User: What surface does this minibinder cover on its target, RNA polymerase subunit sigma-70 from Prevotellaceae?

Target sequence: MTTETQRARTQTLLTEFSKGSDAAFAELYEMYVQPLYTYGLRMTHNEELLKDCIQEVFLKVYSKRSEQTDIKNFASYLVISMKNRLLDAFRHQSFCSDNEVECYAGRAADCDVEQGYLLIEDEQMQFQQVAALMQCLTPRQREAITLYYLEGRKYPEVCERMQMNYHSVRNLMHRGMLKLRESAGVLQTIQ

Starting binder: SFIKYLRALVLLINIVTGDEDLVKELLRLVDALEDKKKNKSISEKEFEKEFEEIKKKFKKILKEQ

Backbone model:
Amino acid sequence: MTTETQRARTQTLLTEFSKGSDAAFAELYEMYVQPLYTYGLRMTHNEELLKDCIQEVFLKVYSKRSEQTDIKNFASYLVISMKNRLLDAFRHQSFCSDNEVECYAGRAADCDVEQGYLLIEDEQMQFQQVAALMQCLTPRQREAITLYYLEGRKYPEVCERMQMNYHSVRNLMHRGMLKLRESAGVLQTIQ
Amino acid sequence: SFIKYLRALVLLINIVTGDEDLVKELLRLVDALEDKKKNKSISEKEFEKEFEEIKKKFKKILKEQ
């Protein structure tokens, strides 16, 4: 999947969102929540704060749904909003010393907006590549590959959860991987 | 989650390379990092550093294809 395809999907979702689609908003959230979290880690290691700031960013996106029109503006908007929310949180929390606030502000200055949204686009593209390829799988193939690869569960647990023996799960995963490679070859050829 | 992102990269590497020995090695790296976080044997700053190193390694493998 190319960056152009990813940007086209985001633009489509923004258009549907501006027309009132809550499903489009949910998909935008799913596409960008992890990349935005990874960006925020460059400024702080506080996971609760990161989650809170991300919620605030997407609440703001939702409240301004009629104004969302441009892919690059959307990614830039997310980065700027996240940075501002983190800095505001540091300034309003009594737990940080003036020195700690200055330290976090310095880290934020090291992550400019352009670098930030390029990082978000890169990670979002790779998640979307996986999601797109996984759509070619049967539900059982997708479940097995999700449990084993994406969730990191071991074969005994995968077998138990799927109510299948080891041999059956192995065959299901083998056939799923073959299908994923075939789909990846077709996408590369069309590109 | 950062761990899920790394696992997604390993799945992409499996798709592109088909190298089962490589994939097993990369999964062990991700599992080891996850275990360190769960056992709290690694600070958040050390976790971020190791995460970025593993991510760079995985992306390099993907670019070489």

Expert: The binder's first helix lies across a largely helical surface that includes the target's F127, V130, Y149, L150 and M177, bordered by polar residues such as Q126 and R181. Its other two helices reach the edges. Every structure and binding effect described here is calculated, and none is measured.

User: What does K4L do in the binder's first helix?

Expert: It is predicted to be neutral. Lysine only grazes the target's L150, whereas leucine rests against R42, F127 and L150 as the binder repositions. The extra contact brings no advantage, so the starting design remains the incumbent.

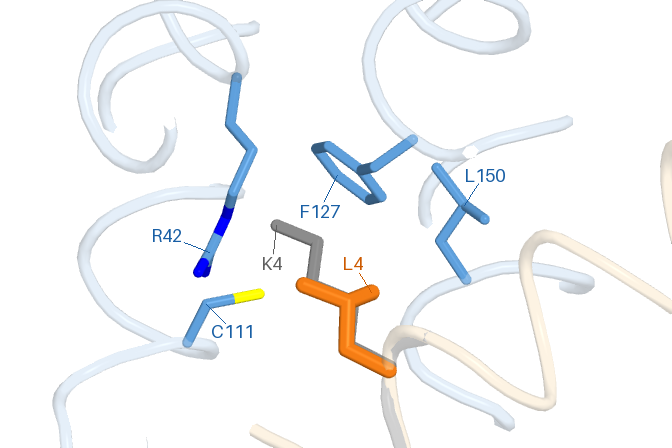
K4L near target R42, F127 and L150, with the old binder laid onto the new pose, the old side chain gray, the new one orange and target residues blue. Here and below, any dashes link polar atoms that lie close in one sampled model; the text follows the consensus of the predictions, so the two can differ.

User: And R7L, further along that helix?

Expert: Predicted affinity decreases sharply. Arginine lies along the target's Y149, L150 and G152, while leucine keeps only Y149. The binder moves, its Y5 losing the target's F127 and its L27 losing Y149. A short, branched side chain probably cannot span this stretch.

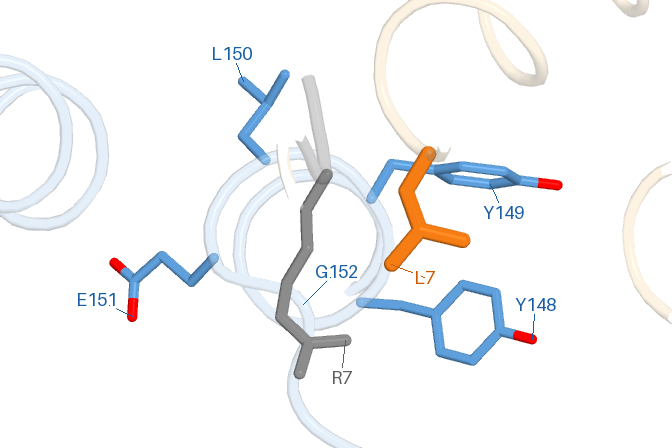
R7L beside target Y149, L150 and G152.

User: How about R7Y/D31L/E48D?

Expert: The calculation strongly disfavors this mutant. Tyrosine keeps arginine's packing partners, and the binder's D48 retains a hydrogen bond to the target's H45. In the second helix, D31L gives up a salt bridge to the target's K154. Both positions 7 and 31 lose their charge, but this mutant cannot apportion the blame.

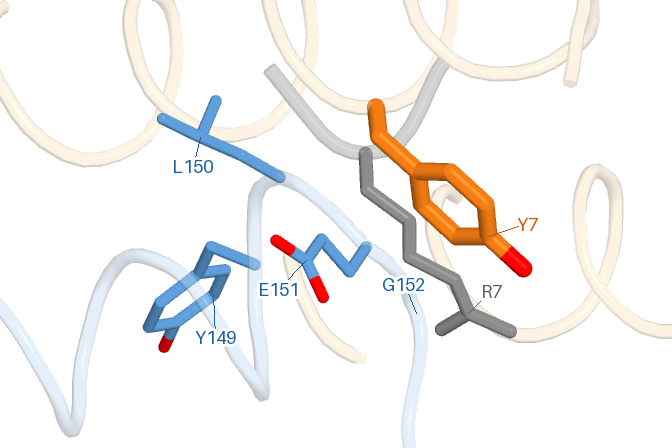
R7Y with target Y149, L150, E151 and G152.

User: What about D31L alone?

Expert: It is predicted to be harmful, though less so than the triple. Leucine forms no lasting contact to replace the salt bridge with target K154, and the binder's L27 leaves Y149. The charge pair seems to secure the second helix. The milder loss suggests that R7Y, E48D or both add to the triple's penalty.

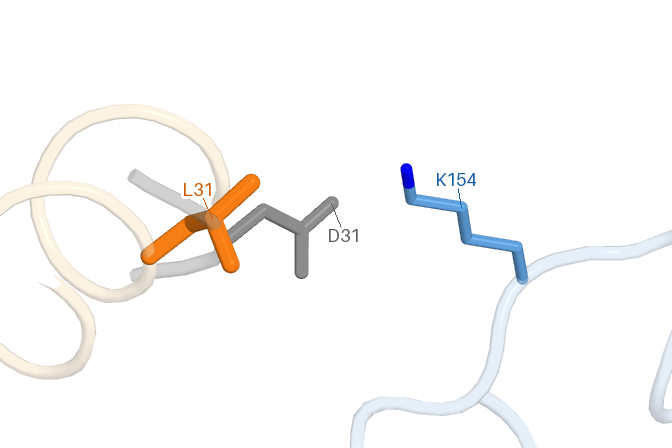
D31L and the target's K154.

User: What happens with V23R, also in the second helix?

Expert: This swap is predicted to be highly deleterious. Valine just brushes the target's Y149, and arginine presses against it. The binder settles differently, its L11 losing the target's I145 and its L27 losing Y149. The larger, charged side chain may gain its contact by displacing more useful ones.

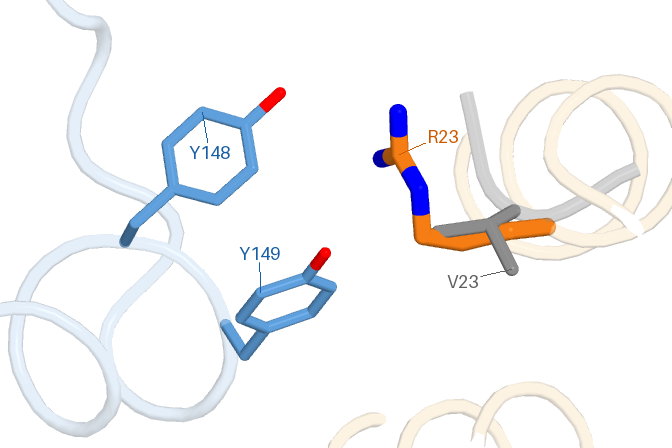
V23R next to target Y148 and Y149.

User: How does F2M/K4L/Y5Q fare in the first helix?

Expert: Predicted affinity is essentially unchanged. F2M gives up contact with the target's Y37 and L41, while L4 leans on L150. Y5Q trades packing against E123, Q126 and F127, plus a hydrogen bond to Q126, for packing and a hydrogen bond with E123. Both aromatic rings appear dispensable in this combination, though gains and losses could be cancelling.

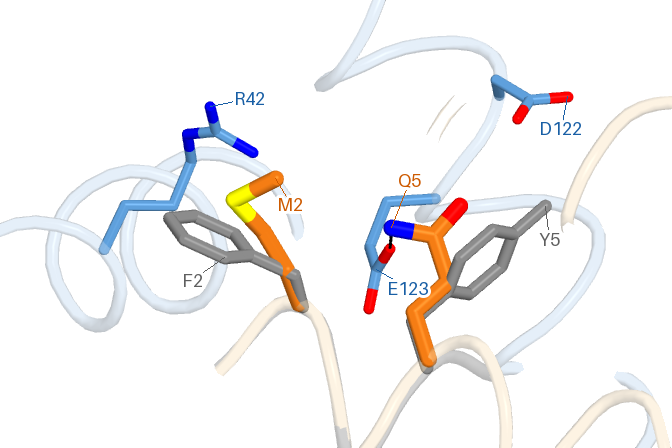
Y5Q and F2M with target R42, D122 and E123, the old binder laid onto the new pose.

User: What does E44L do in the third helix?

Expert: The calculation is indifferent to it. Glutamate sits near the target's similarly charged E47, whereas leucine meets C103 in an altered binding position. Removing that apparent repulsion earns nothing, so it probably costs little. The incumbent stays.

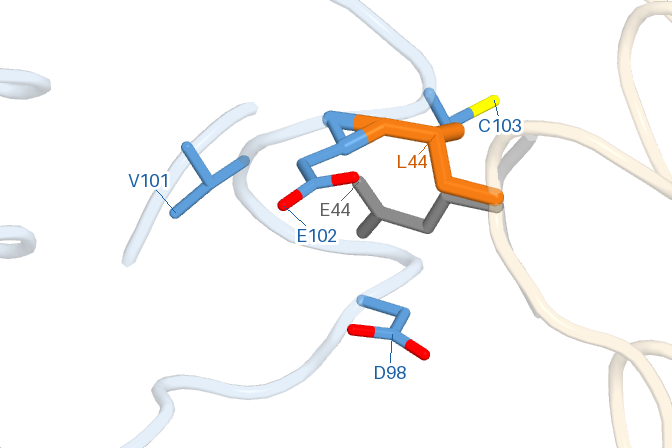
E44L near target V101, E102 and C103, the old binder laid onto the new pose.

User: And L11A/E44Y/E48D?

Expert: Predicted affinity drops steeply. In the first helix, L11 nestles among the target's I145, Y149, L150 and M177, and alanine holds none of them. With the binder displaced, Y44 finds the target's L41 and C111, and D48 forms a salt bridge to R42 in place of a hydrogen bond to H45. Emptying the hydrophobic site is the likeliest cause, although L11A is not tested alone.

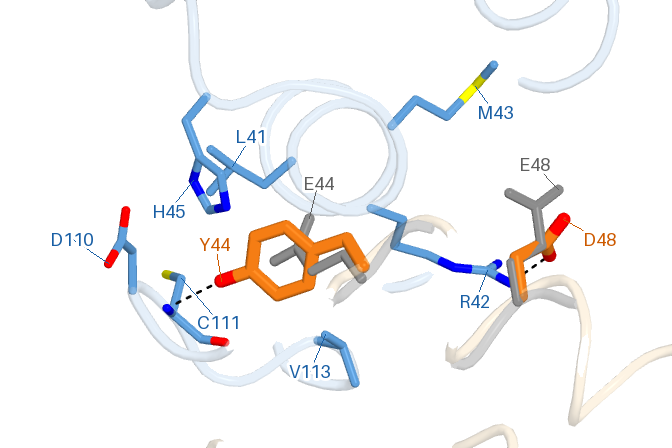
E44Y and E48D with target L41, R42, H45 and C111.

User: What about A8V in the first helix?

Expert: It is predicted to be beneficial, and this mutant becomes the incumbent. Alanine touches only the target's F127, while valine reaches Q126, F127 and V130. The binder's L12 also picks up Q126. Valine's added methyl groups plausibly fill spare room against a mostly nonpolar patch.

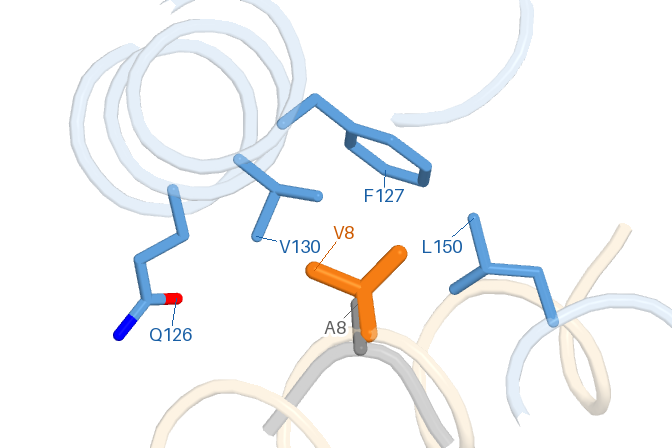
A8V among target Q126, F127, V130 and L150.

User: From there, what does V8I/K45E/E52Y do?

Expert: The mutant is predicted to be harmless but no improvement, so V8 stays. Isoleucine keeps the target's F127 and V130 and exchanges Q126 for L150. Binder positions 45 and 52, in the third helix, have no persistent contact before or after. Position 8 seems to accept either branched side chain.

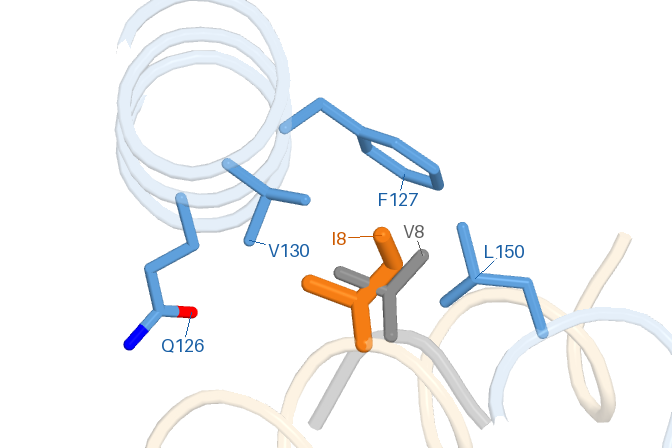
V8I with target Q126, F127, V130 and L150.

User: And V16M, toward the end of the first helix?

Expert: Predicted affinity holds level. Valine has no stable partner, and the longer methionine only skims the target's Q129 and A184, probably too lightly to matter. The swap is not kept here.

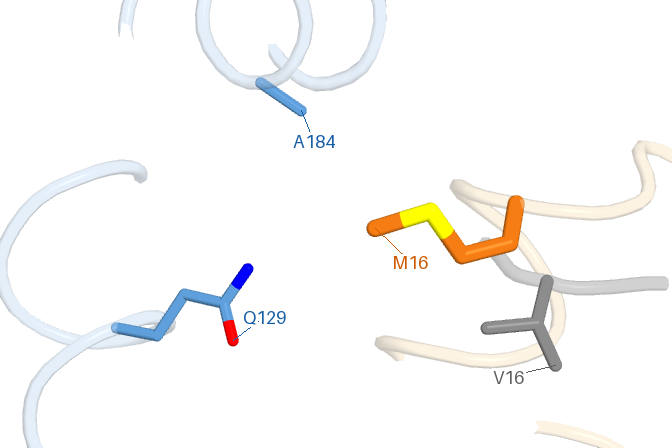
V16M near target Q129 and A184.

User: What about S1K, at the binder's N-terminus?

Expert: This swap is predicted to be neutral and is set aside. In the incumbent, serine has no consistent hold on the target, and lysine finds none either, so the added charge apparently goes unused.

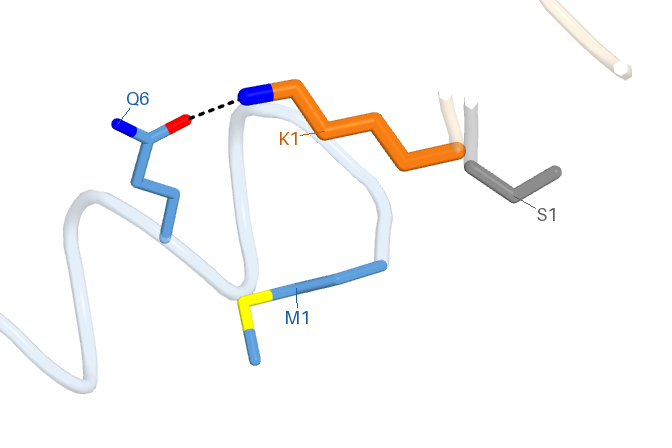
S1K with target M1 and Q6, the old binder laid onto the new pose.

User: How does E44D compare?

Expert: The calculation neither favors nor disfavors it. The incumbent's E44 no longer stays near the target's E47, and the shorter aspartate has no regular partner either. This fits a peripheral role for that position, and glutamate remains.

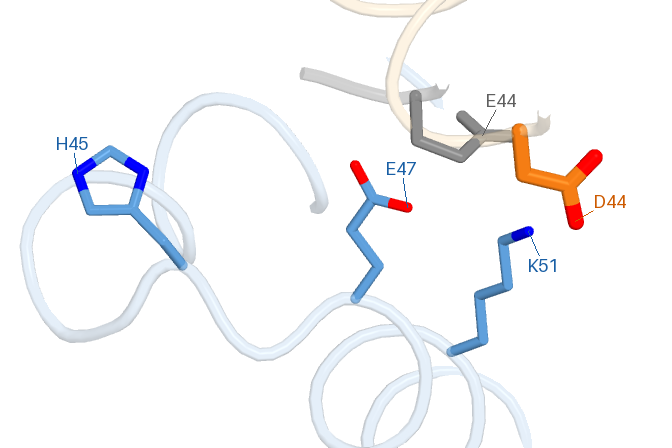
E44D with target H45, E47 and K51.

User: What happens with L11R/N14L/L62E?

Expert: It is predicted to be severely harmful. No reliable binding arrangement emerges, so only the old contacts can be read. The binder's L11 occupies the hydrophobic site, its N14 hydrogen-bonds to the target's Y149 and R181, and its L62, in the third helix, grazes Q126. Burying a charge at 11 or removing the polar side chain at 14 could each be costly, but the swaps are not separated.

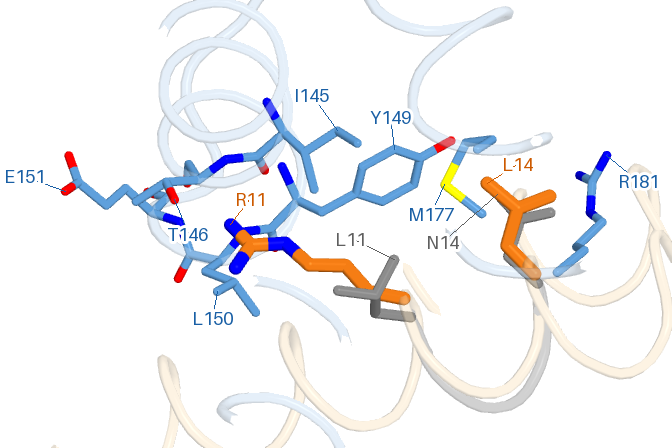
L11R and N14L laid onto the earlier design's pose, with target I145, Y149, L150, M177 and R181.

User: And V16M/E20D/K59N?

Expert: Predicted affinity increases, making this the incumbent. Previously unengaged, position 16 now skims the target's Q129, A184 and Q188, and position 20, in the second helix, lightly meets R181. In the third helix, K59N replaces a salt bridge to target D122 with a hydrogen bond to Q126. V16M alone is neutral, which points to the other swaps or the combination, but these modest contact changes do not settle the cause.

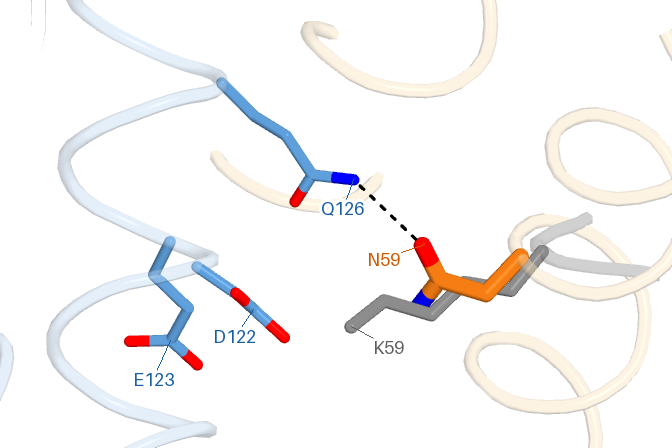
K59N with target D122, E123 and Q126.

User: Which design comes out best overall?

Expert: The one carrying A8V/V16M/E20D/K59N. It is predicted to bind better than the start, and its interface is modelled with confidence.

Final binder: SFIKYLRVLVLLINIMTGDDDLVKELLRLVDALEDKKKNKSISEKEFEKEFEEIKKKFNKILKEQ

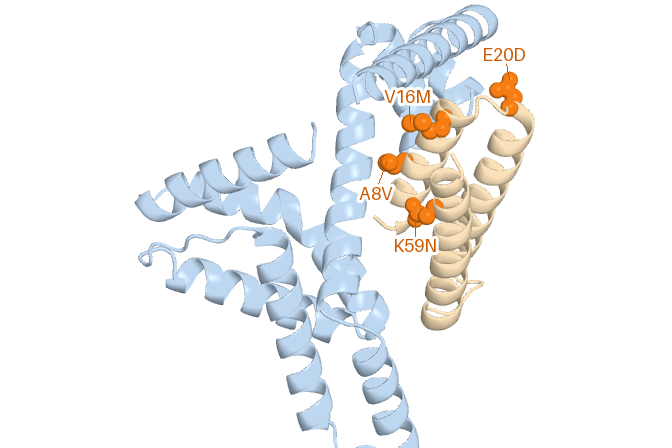
The final complex, with the target pale blue, the binder pale orange and the side chains that differ from the start as orange spheres.

User: So what does this target want from a binder?

Expert: The predictions favor a first helix with well-fitted hydrophobic side chains. That means valine or isoleucine at binder position 8 against the target's F127 and V130, and leucine at 11 among I145, Y149, L150 and M177. The binder's L12 and I15 extend this face toward V130 and L180, although neither is varied.

Around that core, the favored designs keep arginine at 7 along the target's Y149, L150 and G152, asparagine at 14 bonding to Y149 and R181, leucine at 27 against Y149, and aspartate at 31 paired with K154. The best also has the binder's Y5 and N59 hydrogen-bonded to target Q126, though neither is shown to be essential.

The calculations argue against leucine at 7 or 31 and against arginine at 23. On the evidence of combined swaps only, they also discourage shrinking or charging position 11. Swaps at 1, 4 and 44 leave predicted affinity about the same on their own, even when they add contacts.